# Reading mutations in a minibinder against an archaeal cupin

The target is a cupin from a Thermoproteota archaeon, possibly one domain of a larger protein. The site comprises its C-terminal strand and neighboring loops.

Target sequence: MPKRLVEKPWGREFLIVDEPEYAAKILEMREGKPTSLHFHPLKKETLYVVSGRLRVETSERDYELSPGDEVTIEPGTEHRIVPLEDSQVLEVSTQPKDDTVRVSDPYRRAKVEKVA

The starting design, a 75-residue minibinder: EEEYRIRIYELGYLVELPDGIKVAIFEADDELYLWIRDKNGRKAVFRVDYDEKERSVRVSLEFEGRKFVLDLIFQ

The two are predicted to dock like this:
């Protein structure tokens, strides 16, 4: 049984392992509902496709993943996950598991003012 | 030394400073961090402390030979 469920615009995620050194989640992703463009300053993660099909767009290159394929995303790499069909994805990662920084900010959640 | 004031309405969003410098303040495991990256891809992460009296994070740091003072004001 998953320990924690989080609803997302693209689907939902289940936290299934939460150890001090590592974590694992099952991502249920809906066709046509991509994630935001984001990165993780600290977390290193590997995405493994259990079912479905994904495109993973990164600042370095794009990947198309089918069941049994994986991609490892290093800390700081900007990426977006685009489900090409309804997909189930195993995410394994280092801790901390929740360090998302979003690149696009249409609502201006932060604004710089130079002082000197 | 360069000083910037940044108004933060929500954690975890990227902010651009002059000269291609990008910063973000984010929370992980109940700790606050500042992430910084220059135009050449050099990057660093610093754990920072919230000042409850000033409702802000003020951090002095050196990054790639440049000194910054960032005053992050929480809204």

Every structure and every verdict on binding here is computed, not measured. Each candidate carries one binder mutation and is compared with the reference, the best design so far.

## Glutamate 27 to asparagine

Problem: What does removing this charge from the binder's third strand do?

Solution: The mutation is predicted to be neutral, and the reference stays. Both side chains only graze the target's Asp98 and Asp99, so any repulsion relieved is probably minor.

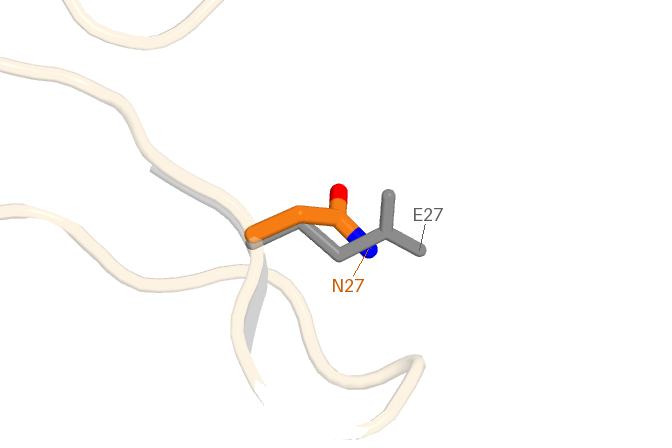
Glutamate 27 to asparagine, with no target residue near enough to draw; close-ups show old side chains in gray, new ones in orange and target residues in blue. These views use one predicted model apiece and draw its polar contacts as dashes; the text goes by what most predictions agree on, which may be fewer bonds.

## Tryptophan 35 to phenylalanine

Problem: How does a smaller ring fare in the fourth strand?

Solution: Computed binding goes up, and this candidate becomes the reference. Both rings rest against the target's Phe39 and Pro41. Phenylalanine may fit this nonpolar patch more comfortably, though the contacts show no difference.

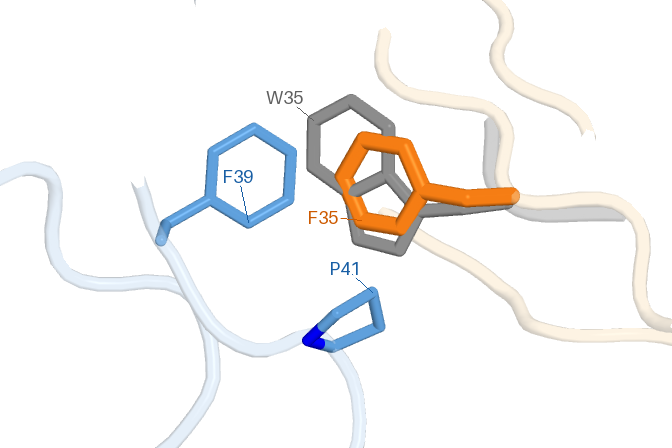
Tryptophan 35 to phenylalanine, beside target Phe39 and Pro41.

## Phenylalanine 35 to methionine

Problem: Can a flexible chain replace that ring?

Solution: The candidate ranks far lower, so Phe35 stays. Methionine reaches the target's Phe39 but loses Pro41, suggesting that a flat aromatic face is needed to cover both.

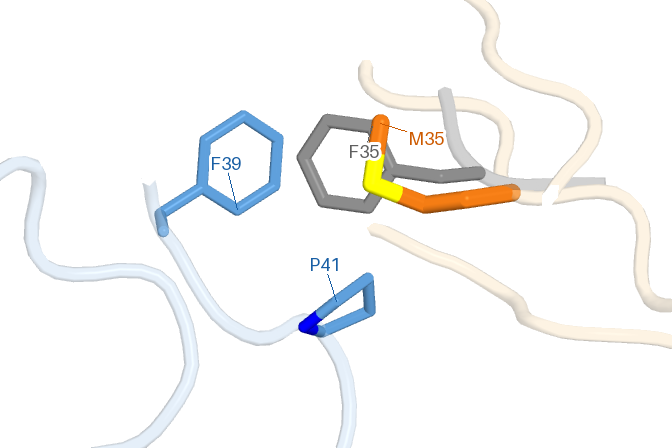
Phenylalanine 35 to methionine, with target Phe39 and Pro41.

## Tyrosine 4 to leucine

Problem: What happens when the first strand trades a ring for a branched chain?

Solution: Predicted binding is much weaker. Tyrosine lies along the target's Lys114, which leucine merely brushes. The binder's Glu3 also loses its backbone hydrogen bonds to target Val115 and Ala116, so the ring may hold the paired strand ends together.

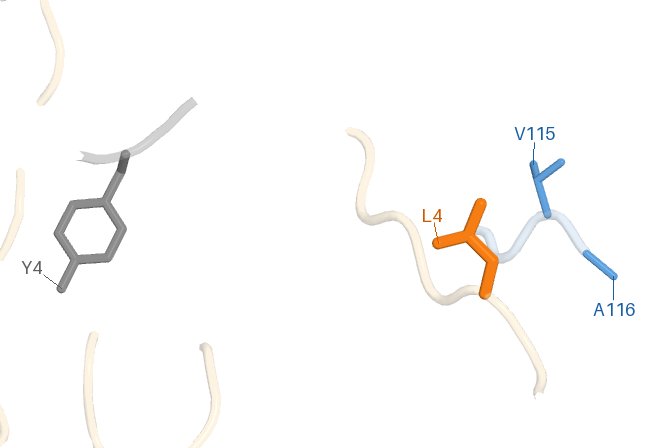
Tyrosine 4 to leucine near target Val115 and Ala116, with the old binder laid onto the new pose.

## Glycine 12 to proline

Problem: How does the binder's loop respond to a rigid residue?

Solution: The mutation is computed to be unfavorable. Proline touches the target's Val101, but the backbone hydrogen bonds from binder positions 12 and 14 to target Arg102 disappear. Proline lacks an amide hydrogen and restricts the backbone, which probably disturbs this pairing.

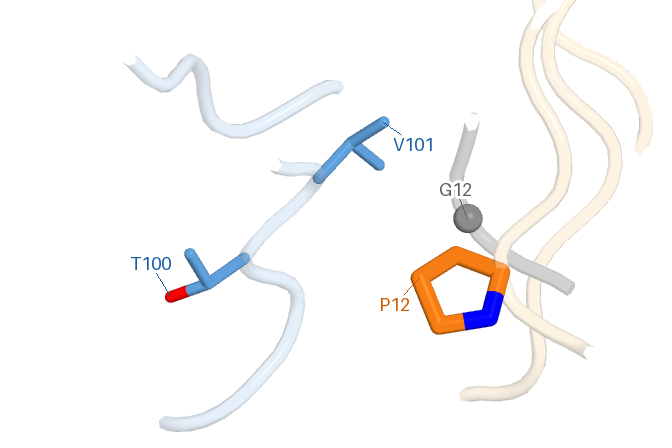
Glycine 12 to proline, alongside target Thr100 and Val101.

## Alanine 28 to tyrosine

Problem: Is there room for a large side chain here in the third strand?

Solution: Computed binding goes down sharply. Alanine nestles against the target's Pro96 and Asp99, whereas tyrosine keeps only Pro96. The space seems too tight for a ring.

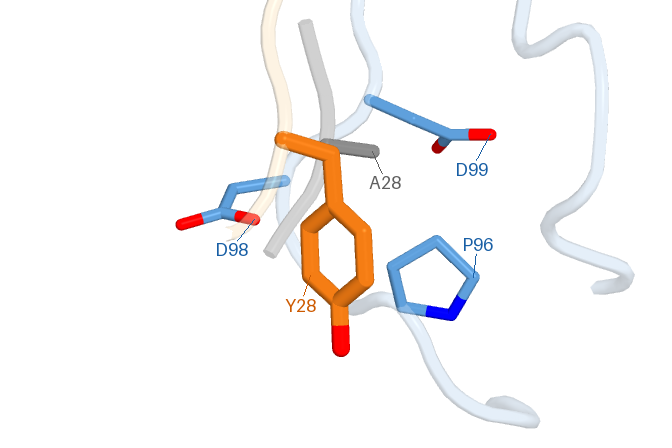
Alanine 28 to tyrosine, near target Pro96, Asp98 and Asp99.

## Glutamate 16 to isoleucine

Problem: What follows from making this second-strand residue nonpolar?

Solution: The mutation is predicted to be beneficial and is carried forward. Either residue only skims the target's Val112, while the binder's Glu10 gains a salt bridge to target Arg108. Direct contacts explain little; isoleucine's preference for strands may steady the binder.

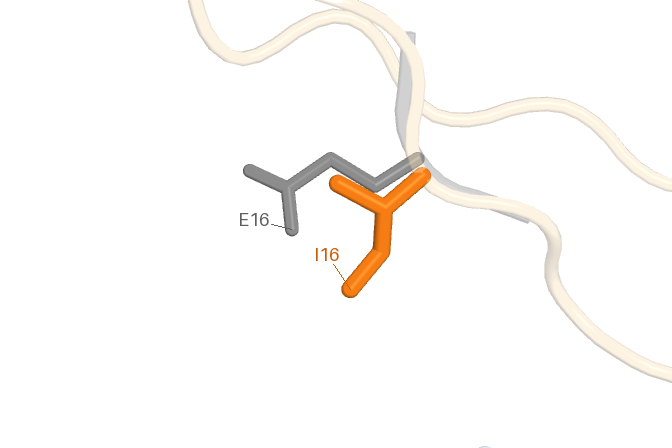
Glutamate 16 to isoleucine, with no target residue close enough to draw.

## Valine 15 to phenylalanine

Problem: How does extra bulk fare one position earlier?

Solution: Predicted binding is stronger, making this the new reference. Phenylalanine keeps valine's contact with the target's Ala110. Elsewhere, binder Tyr4 gains target Val112, binder Tyr13 gains target Arg109, and binder Glu10 switches its salt bridge to that arginine. The ring may seat the surrounding interface more snugly.

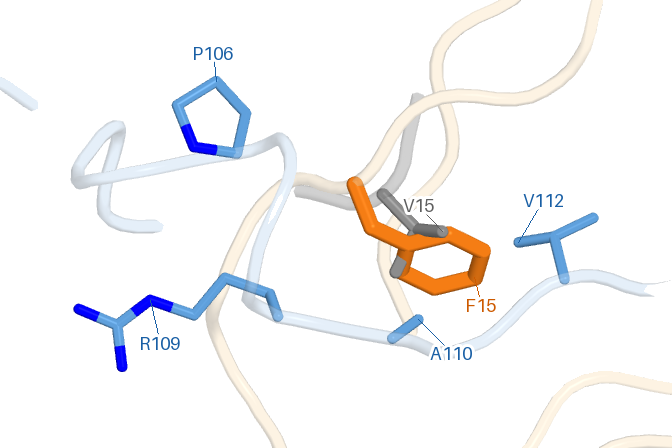
Valine 15 to phenylalanine, among target Pro106, Arg109, Ala110 and Val112.

## Tyrosine 9 to methionine

Problem: Does the loop need a ring at this position?

Solution: The candidate ranks about level and is not adopted. Tyrosine only lightly meets the target's Arg109 and Lys111, and methionine just brushes Arg109, so neither seems to contribute much. Binder Glu10 loses its salt bridge without evident cost.

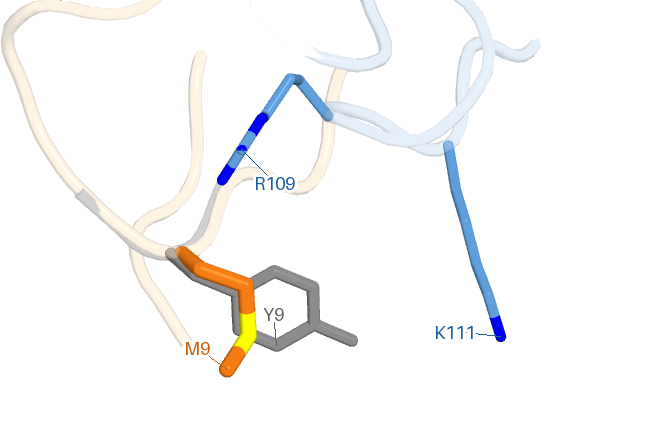
Tyrosine 9 to methionine, beside target Arg109 and Lys111.

## Tyrosine 13 to valine

Problem: What about shortening the loop's other tyrosine?

Solution: This is computed to be strongly unfavorable. Tyrosine lies against the target's Arg102, Ser104 and Arg109, while valine makes only glancing contacts. Aromatic rings stack well with arginine, and valine probably lacks the necessary reach and surface.

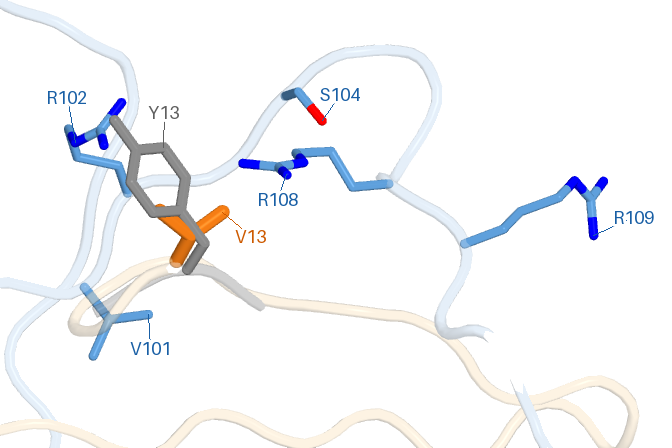
Tyrosine 13 to valine, with target Val101, Arg102, Ser104, Arg108 and Arg109.

## Lysine 43 to glycine

Problem: What does deleting a fifth-strand side chain do?

Solution: Computed binding is essentially unchanged, and the reference stands. Lysine touches the target's Gly76; glycine makes no lasting contact. The binder's Arg37 gains a hydrogen bond to that target residue's backbone, perhaps compensating.

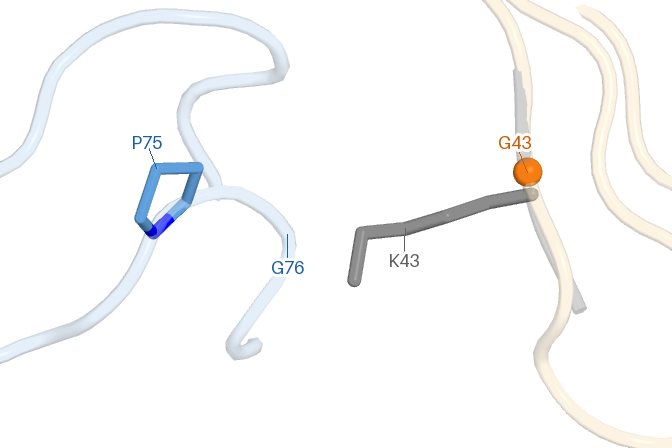
Lysine 43 to glycine, near target Pro75 and Gly76.

## Leucine 17 to tryptophan

Problem: How does a large ring suit this second-strand position?

Solution: The candidate ranks much lower. Both residues contact the target's Val112, and some contacts are even gained elsewhere. These do not explain the drop, though tryptophan may crowd a space fitted to leucine.

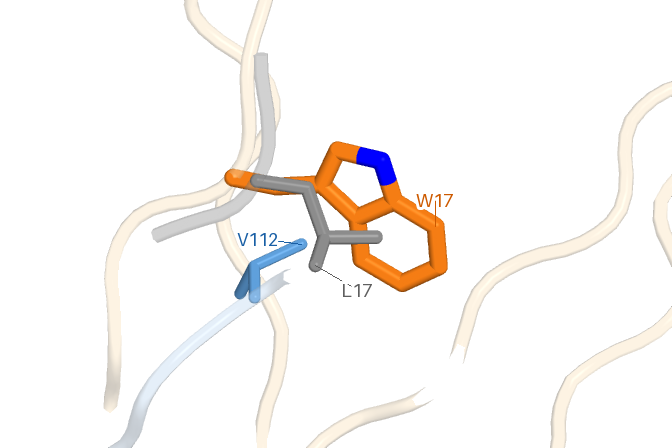
Leucine 17 to tryptophan, against target Val112.

## Leucine 14 to histidine

Problem: What does a polar ring do at this loop position?

Solution: It is predicted to be highly deleterious. Histidine keeps leucine's contacts with the target's Phe39 and Val103 but loses the backbone hydrogen bond to target Arg102. Polar atoms are probably a poor match for these greasy neighbors.

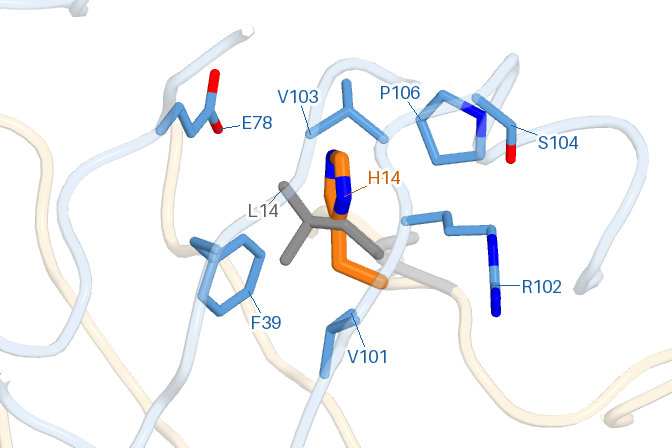
Leucine 14 to histidine, with nearby target residues including Phe39, Arg102 and Val103.

## Arginine 37 to tryptophan

Problem: Can an aromatic residue replace this fourth-strand charge?

Solution: Computed binding falls steeply. Arginine forms a salt bridge with the target's Glu78, which tryptophan cannot do. The candidate cannot be placed reliably, so blaming lost charge or added bulk remains an inference.

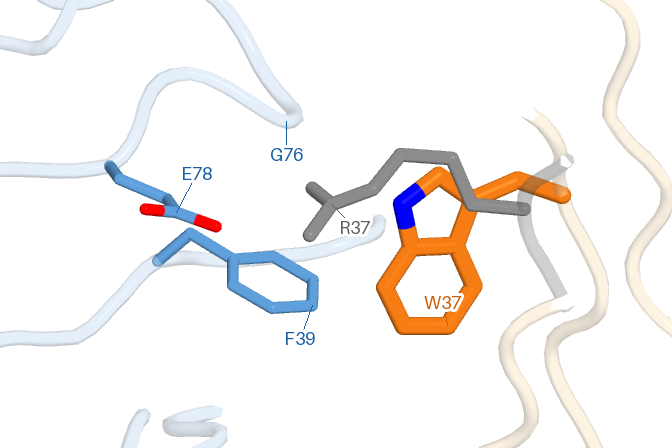
Arginine 37 to tryptophan, near target Phe39, Gly76 and Glu78.

## Leucine 17 to isoleucine

Problem: Does branching matter when size stays the same?

Solution: Predicted binding is weaker. Isoleucine still meets the target's Val112, but the binder's Tyr4 loses that contact. Together with the tryptophan result, this suggests that leucine's particular shape matters.

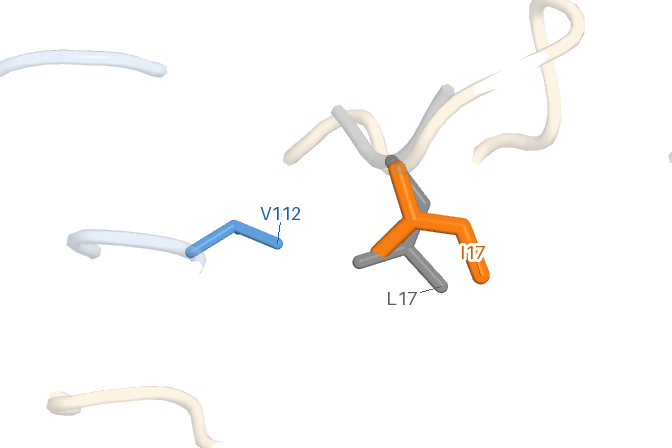
Leucine 17 to isoleucine, beside target Val112.

## Glutamate 3 to aspartate

Problem: What does a shorter acid do in the first strand?

Solution: The candidate ranks lower. Glutamate lies against the target's Val115 and forms backbone hydrogen bonds with it and Ala116. Aspartate shifts its packing to Ala116 and keeps only the Val115 hydrogen bond, perhaps because it favors strands less.

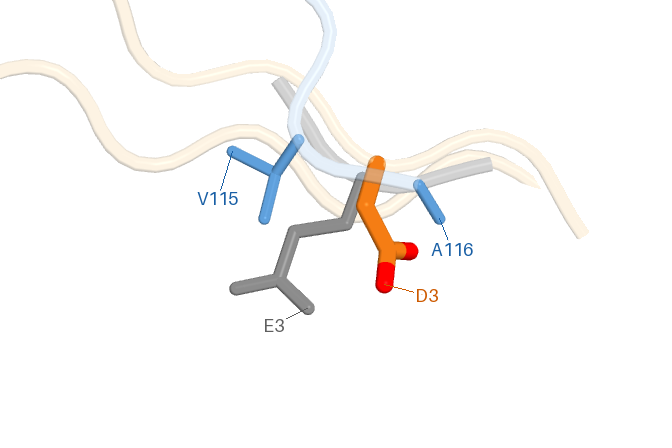
Glutamate 3 to aspartate, with target Val115 and Ala116.

## Leucine 14 to alanine

Problem: How does a small nonpolar residue fare here?

Solution: The mutation is computed to be very unfavorable. Alanine retains the backbone hydrogen bond to the target's Arg102 and adds one to Ser104, but loses target Phe39 and Val103. With histidine, this suggests a need for both bulk and nonpolar character.

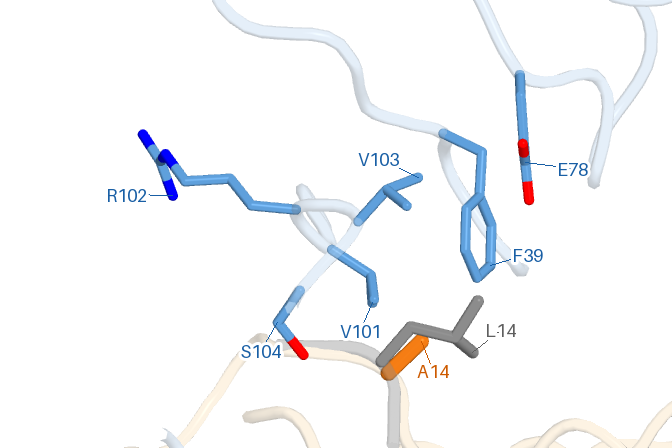
Leucine 14 to alanine, with nearby target residues including Phe39, Val103 and Ser104.

## Phenylalanine 26 to alanine

Problem: What happens when the third strand gives up this ring?

Solution: Predicted binding is far weaker, and the modelled pose is uncertain. Phenylalanine spans the target's Pro41, Leu42, Asp99 and Val101, linking separate loops. A methyl group presumably leaves that space unfilled.

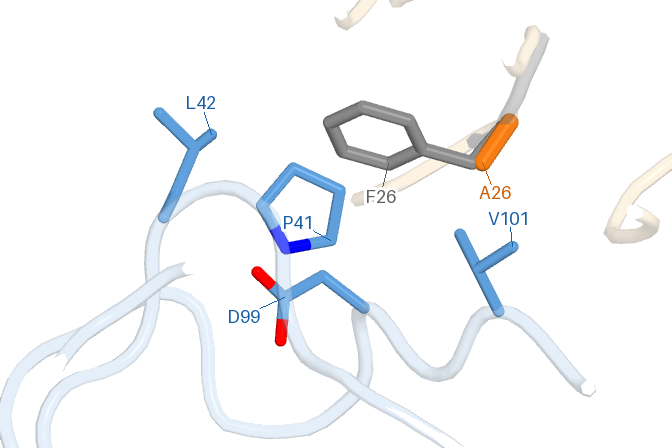
Phenylalanine 26 to alanine, among target Pro41, Leu42, Asp99 and Val101.

## Isoleucine 6 to asparagine

Problem: How does a polar side chain fare midway along the first strand?

Solution: The candidate ranks far lower and has no dependable pose. Isoleucine sits against the target's Val112; asparagine probably sacrifices both that nonpolar contact and some strand stability.

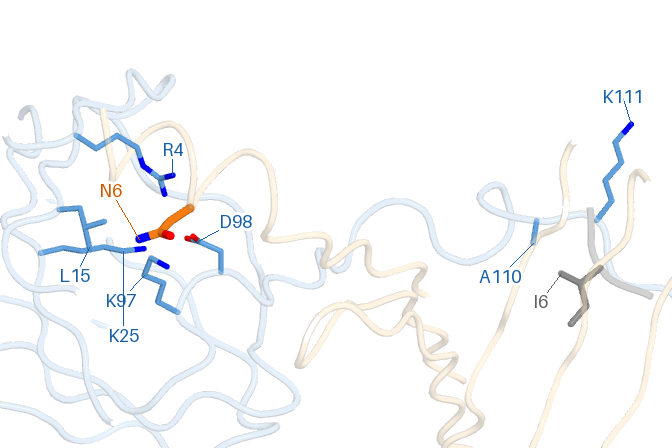
Isoleucine 6 to asparagine, laid onto the earlier design's pose, with target residues including Ala110 and Lys111.

## What this target wants

The best design combines tryptophan 35 to phenylalanine, glutamate 16 to isoleucine and valine 15 to phenylalanine. It ranks far higher than the start, with a confidently predicted interface in which binder Ile16 touches target Pro106 and Tyr107.

Final sequence: EEEYRIRIYELGYLFILPDGIKVAIFEADDELYLFIRDKNGRKAVFRVDYDEKERSVRVSLEFEGRKFVLDLIFQ

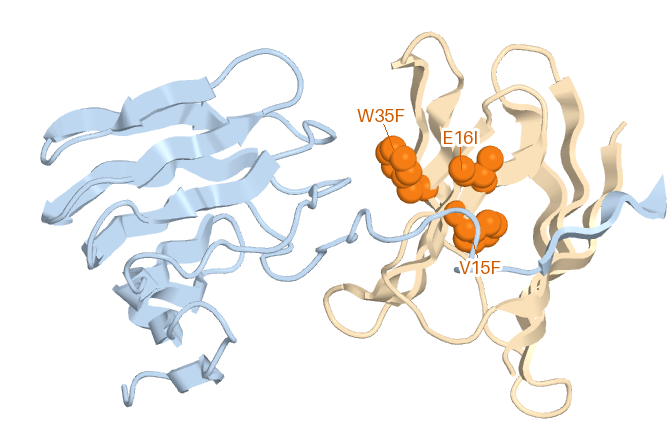
The final complex, with the target pale blue, the binder pale orange and side chains that differ from the start as orange spheres.

The predictions favor a binder strand paired with the target's C-terminal strand, with Glu3 and Tyr4 securing its end. Binder Tyr4, Ile6 and Leu17 cover target Val112, while Phe15 and Ile16 add nonpolar bulk nearby.

Against the target's loops, they favor the binder's flexible Gly12, aromatic Tyr13, nonpolar Leu14, phenylalanines at 26 and 35, small Ala28, and positive Arg37 opposite target Glu78. Binder positions 9, 27 and 43 tolerate the substitutions tried.

They disfavor polar residues at binder positions 6 and 14, proline at 12, large rings at 17, 28 and 37, and trimming the side chains that carry the interface. Even close relatives at 3 and 17 lower predicted binding.